An aspartate on an exposed strand is the landmark of this site, offering a binder both backbone hydrogen bonds and a negative charge, with an acidic helix nearby. It belongs to the target, an Smr/MutS family protein from Alphaproteobacteria. Every statement about binding here was inferred from computed structures, and nothing was measured.

Target sequence: MTPLQCGDFTQVDRATAARVRRGEYPISARLDLHGLTREEAQDALTESVFAAAERGERCLLVITGKGGPGGEGVLRQLLPVWLNLDALRPLVLAFDVAQPRHGGGGAFYVLLRRRRDDQW

Starting nanobody (VHH): QVQLQESGGGLVQAGGSLRLSCAASGRSISILNMGWFRQAPGKEREFVAAVSRSDGSTYYADSVKGRFTISRDNAKNTVFLQMNSLKPEDTAVYYCAGDYLKRPEISPRNYLYWGKGTQVTVSS

Folding the sequences together gives this model.
Amino acid sequence: MTPLQCGDFTQVDRATAARVRRGEYPISARLDLHGLTREEAQDALTESVFAAAERGERCLLVITGKGGPGGEGVLRQLLPVWLNLDALRPLVLAFDVAQPRHGGGGAFYVLLRRRRDDQW
Amino acid sequence: QVQLQESGGGLVQAGGSLRLSCAASGRSISILNMGWFRQAPGKEREFVAAVSRSDGSTYYADSVKGRFTISRDNAKNTVFLQMNSLKPEDTAVYYCAGDYLKRPEISPRNYLYWGKGTQVTVSS
């Protein structure tokens, strides 16, 4: 599969993409990775995305934190990488930085594919 | 992967007390919200209590508030539910659950890990 880039909604219909970007798409769960080690955060993300996909949930808010004063949000930098790994890439349609009211640069909207429907 | 196992269920007379334990393995419970749910025959699984991973705040269903206390011991990787002043309507299978959400949720759908449950029966 082609790697996803943050903010790339080319595989999502325009109405849905607009709602997600504006933070108006229903958020099924607010996953908080802030404060976890890298290994813990990757496991939590992977298990949470699988569970959400199994439940047919469409949009997660994933909170990574922004990092310290030096701008070193390690989890924030790793989230795009993790979403593109073979385990998760097939489940993800798009992702983007959240609106300020949902955490801004410290959080992401993650839009998932429908599991039941092969015609994604 | 986290595995949860409940214990401490049983038969108790109304007005009695019981203490449930939930032993976790695979991950430290310090990084999880932990909760208790219960399911009576013919009913949907309902929220009982939760403790937040972030600050240890506790949350209770109105039906158990003042009677039940959730606590955790991170060193033992175990969550407890102390149940006092038990009533026949507390009869149910009690489940331990965990997740990584920002806040503990009252909906069972958002929890990732579940125990197999322990039966609590309160006789009148």
């Amino acid at each position: 599969m082609t790697p996803l880039q943050c903010g790339d909604f080319t595989q999502v219909d325009r109405a849905t993409a607009a709602r997600v970007r504006r933070g108006e798409y229903p958020i099924s769960a607010r996953l908080d990775l802030h404060g976890l080690t890298r290994e813990e955060a990757q496991d939590a993300l992977t298990e949470s995305v699988f569970a959400a996909a199994e439940r047919g949930e469409r949009c997660l808010l994933v909170i990574t934190g922004k990092g310290g004063p030096g701008g070193e949000g390690v989890l924030r930098q790793l989230l795009p990488v993790w979403l593109n790994l073979d385990a998760l890439r097939p489940l993800v349609l798009a992702f983007d930085v959240a609106q300020p009211r949902h955490g801004g640069g410290g959080a992401f909207y993650v839009l998932l594919r429908r599991r039941r429907d092969d015609q994604w | 992967q986290v595995q949860l196992q409940e214990s401490g269920g049983g038969l108790v007379q109304a007005g009695g007390s019981l203490r449930l334990s939930c032993a976790a393995s695979g991950r430290s419970i310090s990084i999880l919200n932990m909760g208790w749910f219960r399911q009576a025959p013919g009913k949907e699984r309902e929220f009982v209590a939760a403790v937040s991973r972030s600050d240890g705040s506790t949350y209770y269903a109105d039906s158990v508030k003042g009677r039940f206390t959730i606590s955790r011991d991170n060193a033992k990787n175990t969550v407890f539910l102390q149940m006092n002043s038990l009533k026949p309507e507390d009869t149910a299978v009690y489940y331990c659950a965990g997740d990584y959400l920002k806040r503990p949720e009252i909906s069972p759908r958002n929890y990732l890990y579940w125990g197999k449950g322990t039966q609590v029966t309160v006789s009148s």

Residues are numbered sequentially along each chain, not by an antibody scheme. At the start, the binder's CDR3 paired backbone to backbone with the target's Arg30 and that aspartate, Asp32. A script made replacements in the binder, and each variant was compared with the incumbent, the best design so far.

## Trial 1: positions 101 and 110

Leu101Met/Asn110Tyr changed two CDR3 residues. Leu101 had only grazed the target's strand from Ala29 to Asp32, and Asn110 had brushed its Ser28, Ala29, Arg55 and Glu57. What the variant did to predicted binding was improve it, and it became the incumbent.

Met101 packed against the target's Leu31, while Tyr110 rested on Ala29 and Arg55 and hydrogen-bonded to Glu57. The binder's Arg109 also settled against Arg55. Longer side chains probably closed gaps, although neither replacement could be credited alone.

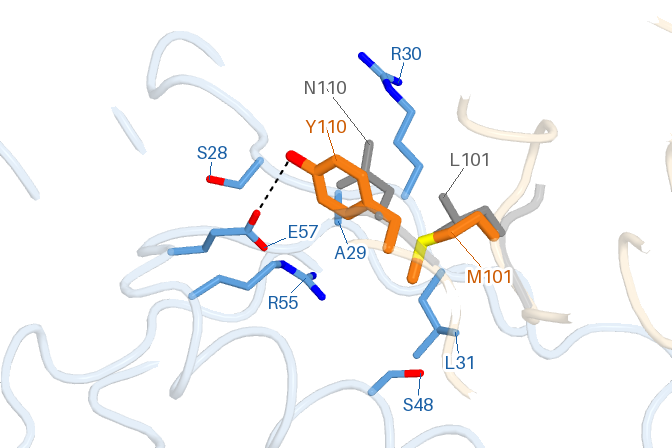
Leu101Met/Asn110Tyr near the target's Ala29, Leu31, Arg55 and Glu57, with old side chains gray, new ones orange and target residues blue. Dashes in these pictures mark polar contacts in a single prediction; the discussion ignores those that don't recur across predictions.

## Trial 2: position 103

Arg103Asn replaced a CDR3 arginine that had no steady contact with the target. Owing to this replacement, the modelled complex strengthened, and Asn103 was carried forward.

The asparagine made no lasting contact either, so the contacts did not explain the gain.

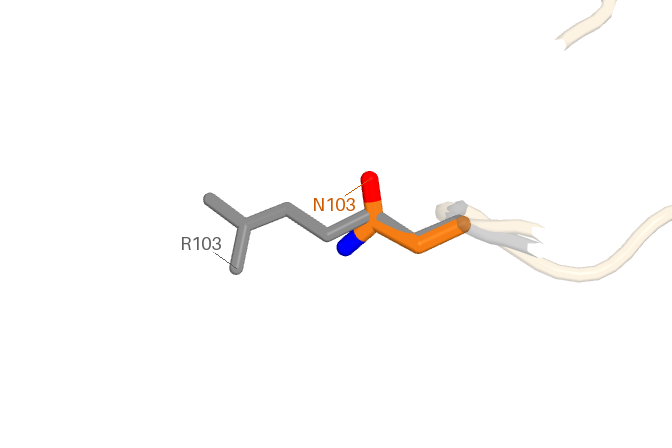
Arg103Asn, with no target residue close enough to be drawn.

## Trial 3: positions 109 and 112

Arg109Tyr/Leu112His altered two CDR3 residues facing the target's helix. Arg109 had packed on the target's Arg55, despite their like charges, and hydrogen-bonded to it through backbone. Leu112 had leaned on Glu47. Following these replacements, predicted binding was greatly reduced, and the incumbent stayed.

The variant could not be placed on the target with confidence, leaving no new contacts to interpret. Either replacement might have disturbed the loop's seat on the helix.

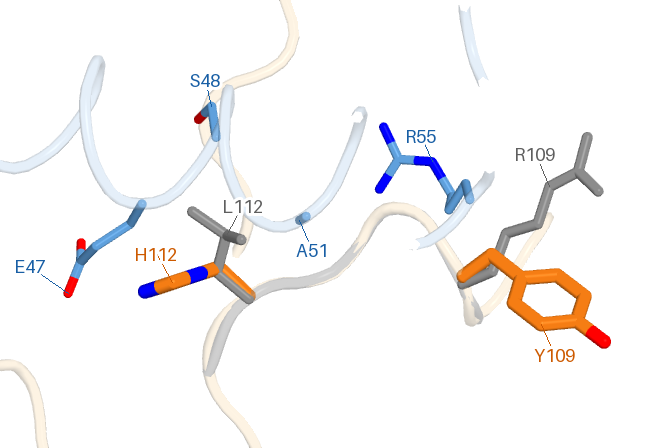
Arg109Tyr/Leu112His laid onto the earlier design's pose, beside the target's Glu47, Ser48, Ala51 and Arg55.

## Trial 4: positions 109 and 112 again

Arg109Tyr/Leu112Pro changed the same residues, which had touched the target's Arg55 and Glu47 respectively. With these introduced, the computed verdict was severe impairment, and neither was kept.

Again no reliable binding arrangement emerged. Proline restricts the backbone and may have distorted the loop, but both variants shared Tyr109 and both lacked Leu112, so the cause remained open.

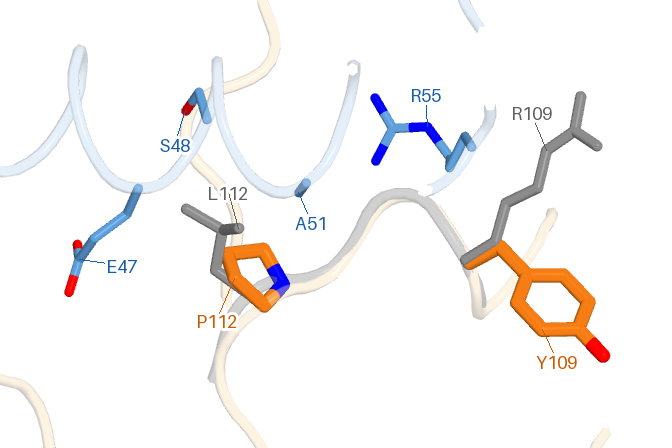
Arg109Tyr/Leu112Pro laid onto the earlier design's pose, beside the target's Glu47, Ser48, Ala51 and Arg55.

## Trial 5: position 101

Met101Thr replaced the methionine that, in the incumbent, packed on the target's Ala29 and Leu31. According to the prediction, it made the binder far worse at holding the target, and Met101 was retained.

Thr101 touched the target's Arg30 instead. The binder's Lys102 lost its backbone bond to Arg30 and its packing on Ile63, and Arg53 stopped packing on Asp32. New contacts, from the binder's Tyr100 to Leu31 and its Arg27 to Glu47, did not compensate. A short, branched, polar side chain probably filled this nonpolar patch poorly and unsettled the strand pairing.

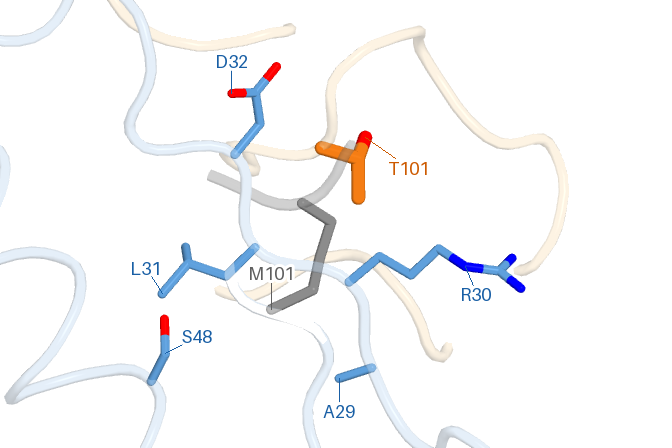
Met101Thr beside the target's Ala29, Arg30, Leu31 and Asp32.

## Trial 6: positions 31 and 102

In Ile31Thr/Lys102Arg, the first replacement took a CDR1 isoleucine that packed on the target's Leu36 and Glu40. The second took a CDR3 lysine that paired with Arg30 through backbone, packed on Arg30, Asp32 and Ile63, and formed a salt bridge with Asp32. Modelled in the binder, the pair weakened binding and was set aside.

Thr31 touched only Leu36. Arg102 kept the backbone bond, the salt bridge and the Ile63 contact but packed less, and the binder's Arg53 lost its own bridge to Asp32. Thinner packing or competition between the two arginines could have been responsible.

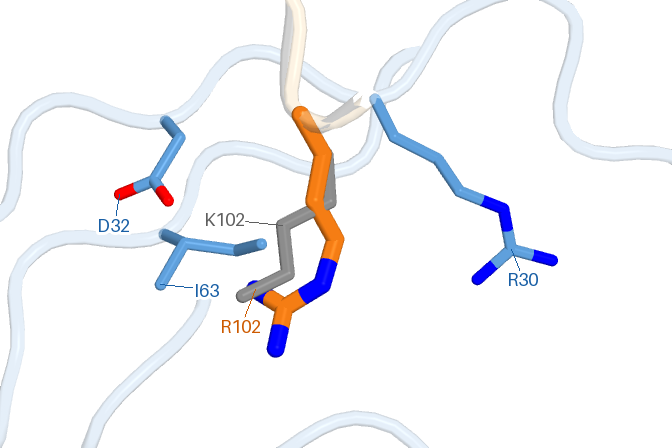
Lys102Arg beside the target's Arg30, Asp32 and Ile63.

## Trial 7: position 113

Tyr113His replaced a CDR3 tyrosine that both packed on the target's Glu47 and hydrogen-bonded to it. What this variant did to predicted binding was reduce it, so Tyr113 remained.

His113 scarcely reached Glu47, and the salt bridge from the binder's Arg53 to Asp32 disappeared. Histidine can donate a hydrogen bond, but it was probably too short here.

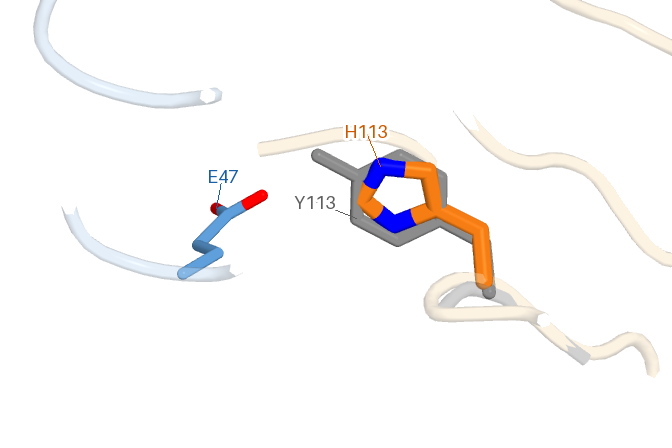
Tyr113His beside the target's Glu47.

## Trial 8: position 113 again

Tyr113Glu put an acid in place of the same partner of the target's Glu47. Owing to this replacement, the modelled complex weakened sharply, and the incumbent held.

Glu113 lay close to Glu47, and the binder's Arg53 again lost its bridge to Asp32. Repulsion between carboxylates likely compounded the loss of the ring and its hydrogen bond.

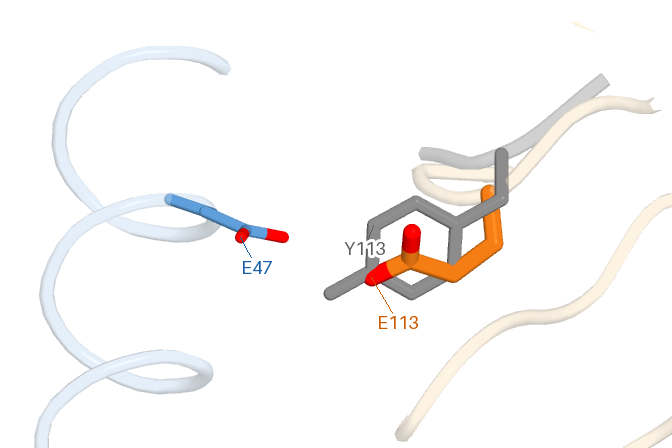
Tyr113Glu beside the target's Glu47.

## Trial 9: positions 53 and 101

Arg53Tyr/Met101Lys changed two residues facing the target's strand. Arg53, in CDR2, had held Asp32 by packing, a salt bridge and a hydrogen bond to its backbone. Met101 had packed on Ala29 and Leu31. Following these replacements, predicted binding fell steeply, and both were discarded.

No dependable pose was found. Removing a positive partner from Asp32 and bringing a charge to a nonpolar patch were both plausible causes, which this trial could not separate.

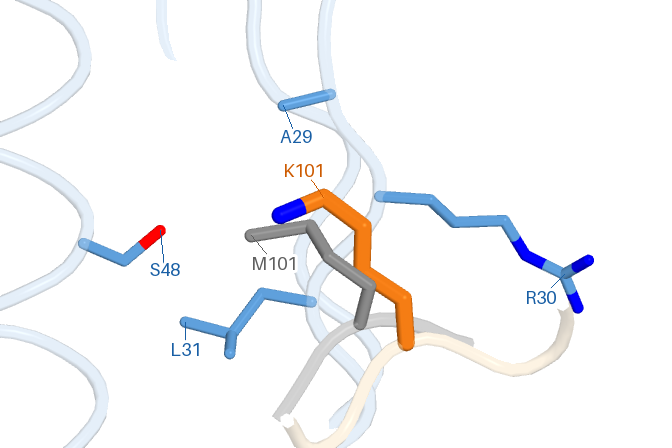
Met101Lys beside the target's Ala29, Arg30, Leu31 and Ser48.

## Trial 10: the hydroxyl at position 113

Tyr113Phe removed only the hydroxyl from the tyrosine that packed on and hydrogen-bonded to the target's Glu47. Once it was introduced, the computed verdict was strong impairment, and the tyrosine was kept.

Phe113 still packed on Glu47 but made no hydrogen bond. The binder's Arg27 switched its salt bridge from Asp43 to Glu47, Arg109 displaced Tyr110 as the polar partner of Glu57, and Tyr100 gained contact with the target's Leu31. These shifts suggested that the hydroxyl helped position the wider interface.

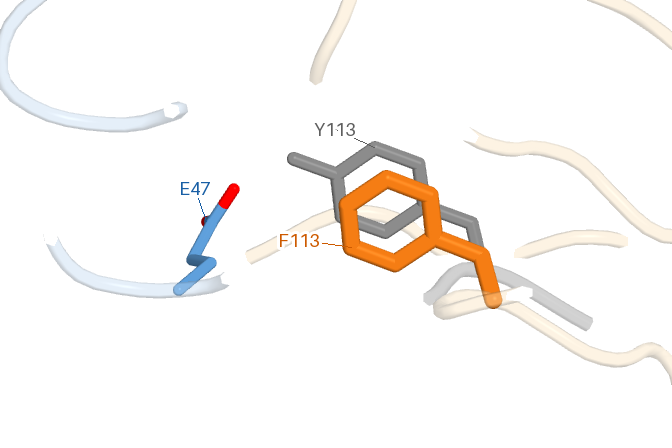
Tyr113Phe beside the target's Glu47.

## Trial 11: positions 31 and 110

Ile31Thr/Tyr110Asp replaced the isoleucine lying on the target's Leu36 and Glu40, and the tyrosine that packed on Arg55 and hydrogen-bonded to Glu57. According to the prediction, the binder became much worse at holding the target, and the incumbent was unchanged.

Thr31 again kept only Leu36. Asp110 placed a negative charge near Glu57, which gained a salt bridge from the binder's Arg109. Repulsion and the missing ring probably hurt, but Thr31 may have shared the blame.

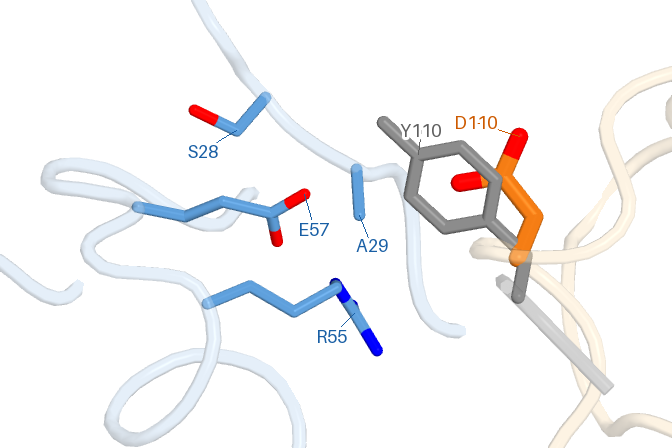
Tyr110Asp beside the target's Ser28, Ala29, Arg55 and Glu57.

## Trial 12: charge at position 113

Tyr113Arg exchanged the ring and hydroxyl that engaged the target's Glu47 for a positive side chain. Modelled in the binder, it weakened binding and was not adopted.

Arg113 formed a salt bridge with Glu47 but lacked the tyrosine's packing, and the binder's Arg53 lost its bridge to Asp32. Opposite charge apparently could not substitute for a ring and hydrogen bond together, which only tyrosine had supplied.

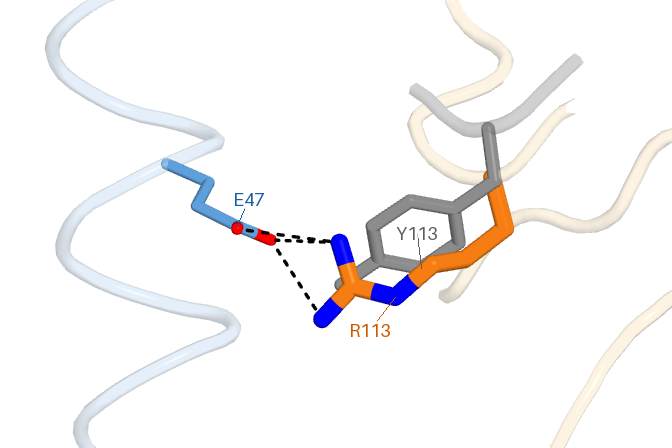
Tyr113Arg beside the target's Glu47.

## Trial 13: position 27

Arg27His replaced a CDR1 arginine that packed on the target's Glu40 and formed a salt bridge with Asp43. What it did to predicted binding was reduce it, and Arg27 stayed.

His27 preserved the packing but not the bridge. Shorter and mostly uncharged, histidine probably suited this acidic stretch of helix less well.

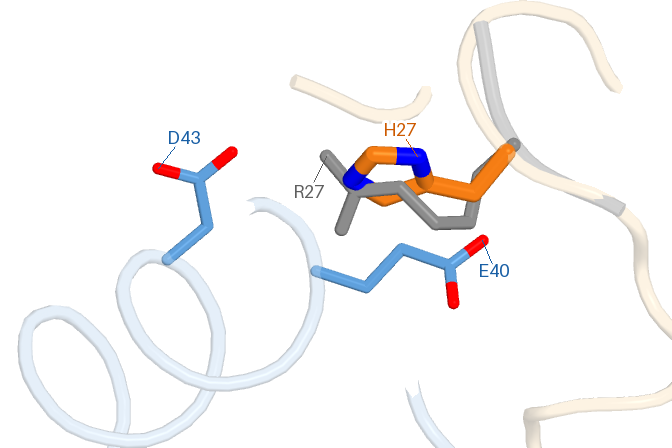
Arg27His beside the target's Glu40 and Asp43.

## Trial 14: position 107

Ser107Asp changed a CDR3 serine with no persistent target contact. Owing to this replacement, the modelled complex strengthened, and the variant became the incumbent.

Asp107 made no steady contact either. Like Arg103Asn, it lowered the loop's positive charge, but any effect through charge or loop shape was conjecture.

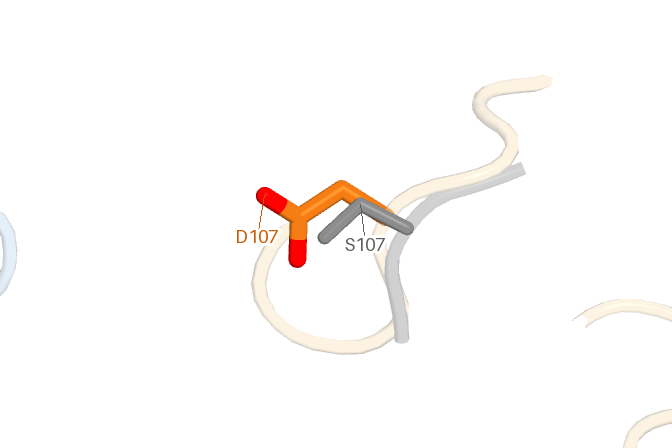
Ser107Asp, with no target residue close enough to be drawn.

## Trial 15: position 100

Tyr100Trp enlarged a CDR3 residue that paired through backbone with the target's Asp32 and packed on Leu36 and Ala44. Following this replacement, predicted binding was reduced, and Tyr100 was retained.

Trp100 kept all those contacts and added the target's Leu31, so the contacts did not account for the loss. The larger ring may have fitted less comfortably.

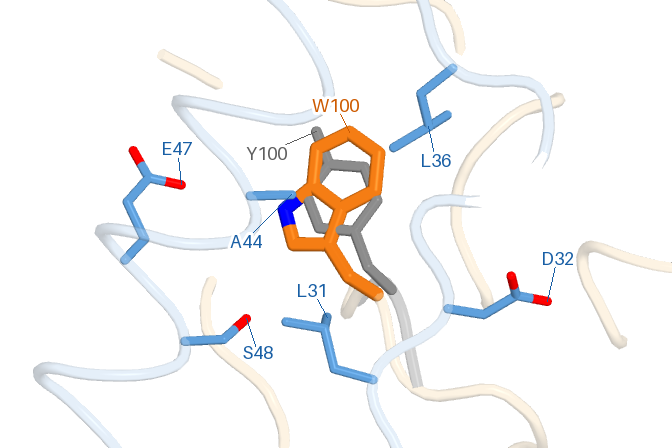
Tyr100Trp among the target's Leu31, Asp32, Leu36, Ala44, Glu47 and Ser48.

## What the target wants

The best design carried Leu101Met/Arg103Asn/Ser107Asp/Asn110Tyr. It was predicted to bind far better than the start, with a confidently modelled interface.

Final sequence: QVQLQESGGGLVQAGGSLRLSCAASGRSISILNMGWFRQAPGKEREFVAAVSRSDGSTYYADSVKGRFTISRDNAKNTVFLQMNSLKPEDTAVYYCAGDYMKNPEIDPRYYLYWGKGTQVTVSS

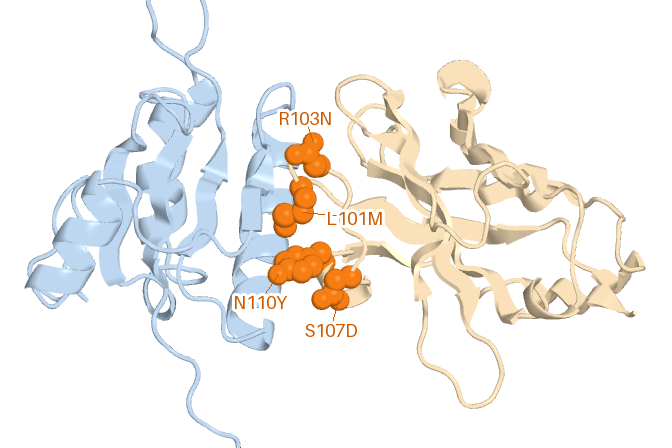
The whole final complex, with the target pale blue, the binder pale orange and side chains that differ from the start as orange spheres.

Along the target's strand, the predictions favored backbone pairing through binder positions 100 and 102, with tyrosine at 100, a long nonpolar methionine at 101 and lysine at 102. Arg53 supplied a positive partner for the target's Asp32.

Toward the helix, they favored arginine at binder position 27 for Asp43, and tyrosines at 110 and 113, whose rings packed while hydrogen bonds reached Glu57 and Glu47. The binder's Ile31, Arg53, Lys102, Arg109 and Leu112 seemed worth keeping, although each was replaced only in combination. Away from direct contact, Asn103 and Asp107 were preferred for reasons that remained unclear.

The predictions disfavored acids facing the target's Glu47 or Glu57, a short polar residue at binder position 101, tryptophan at 100, histidine at 27, and any substitute at 113 that gave up either the ring's packing or its hydrogen bond.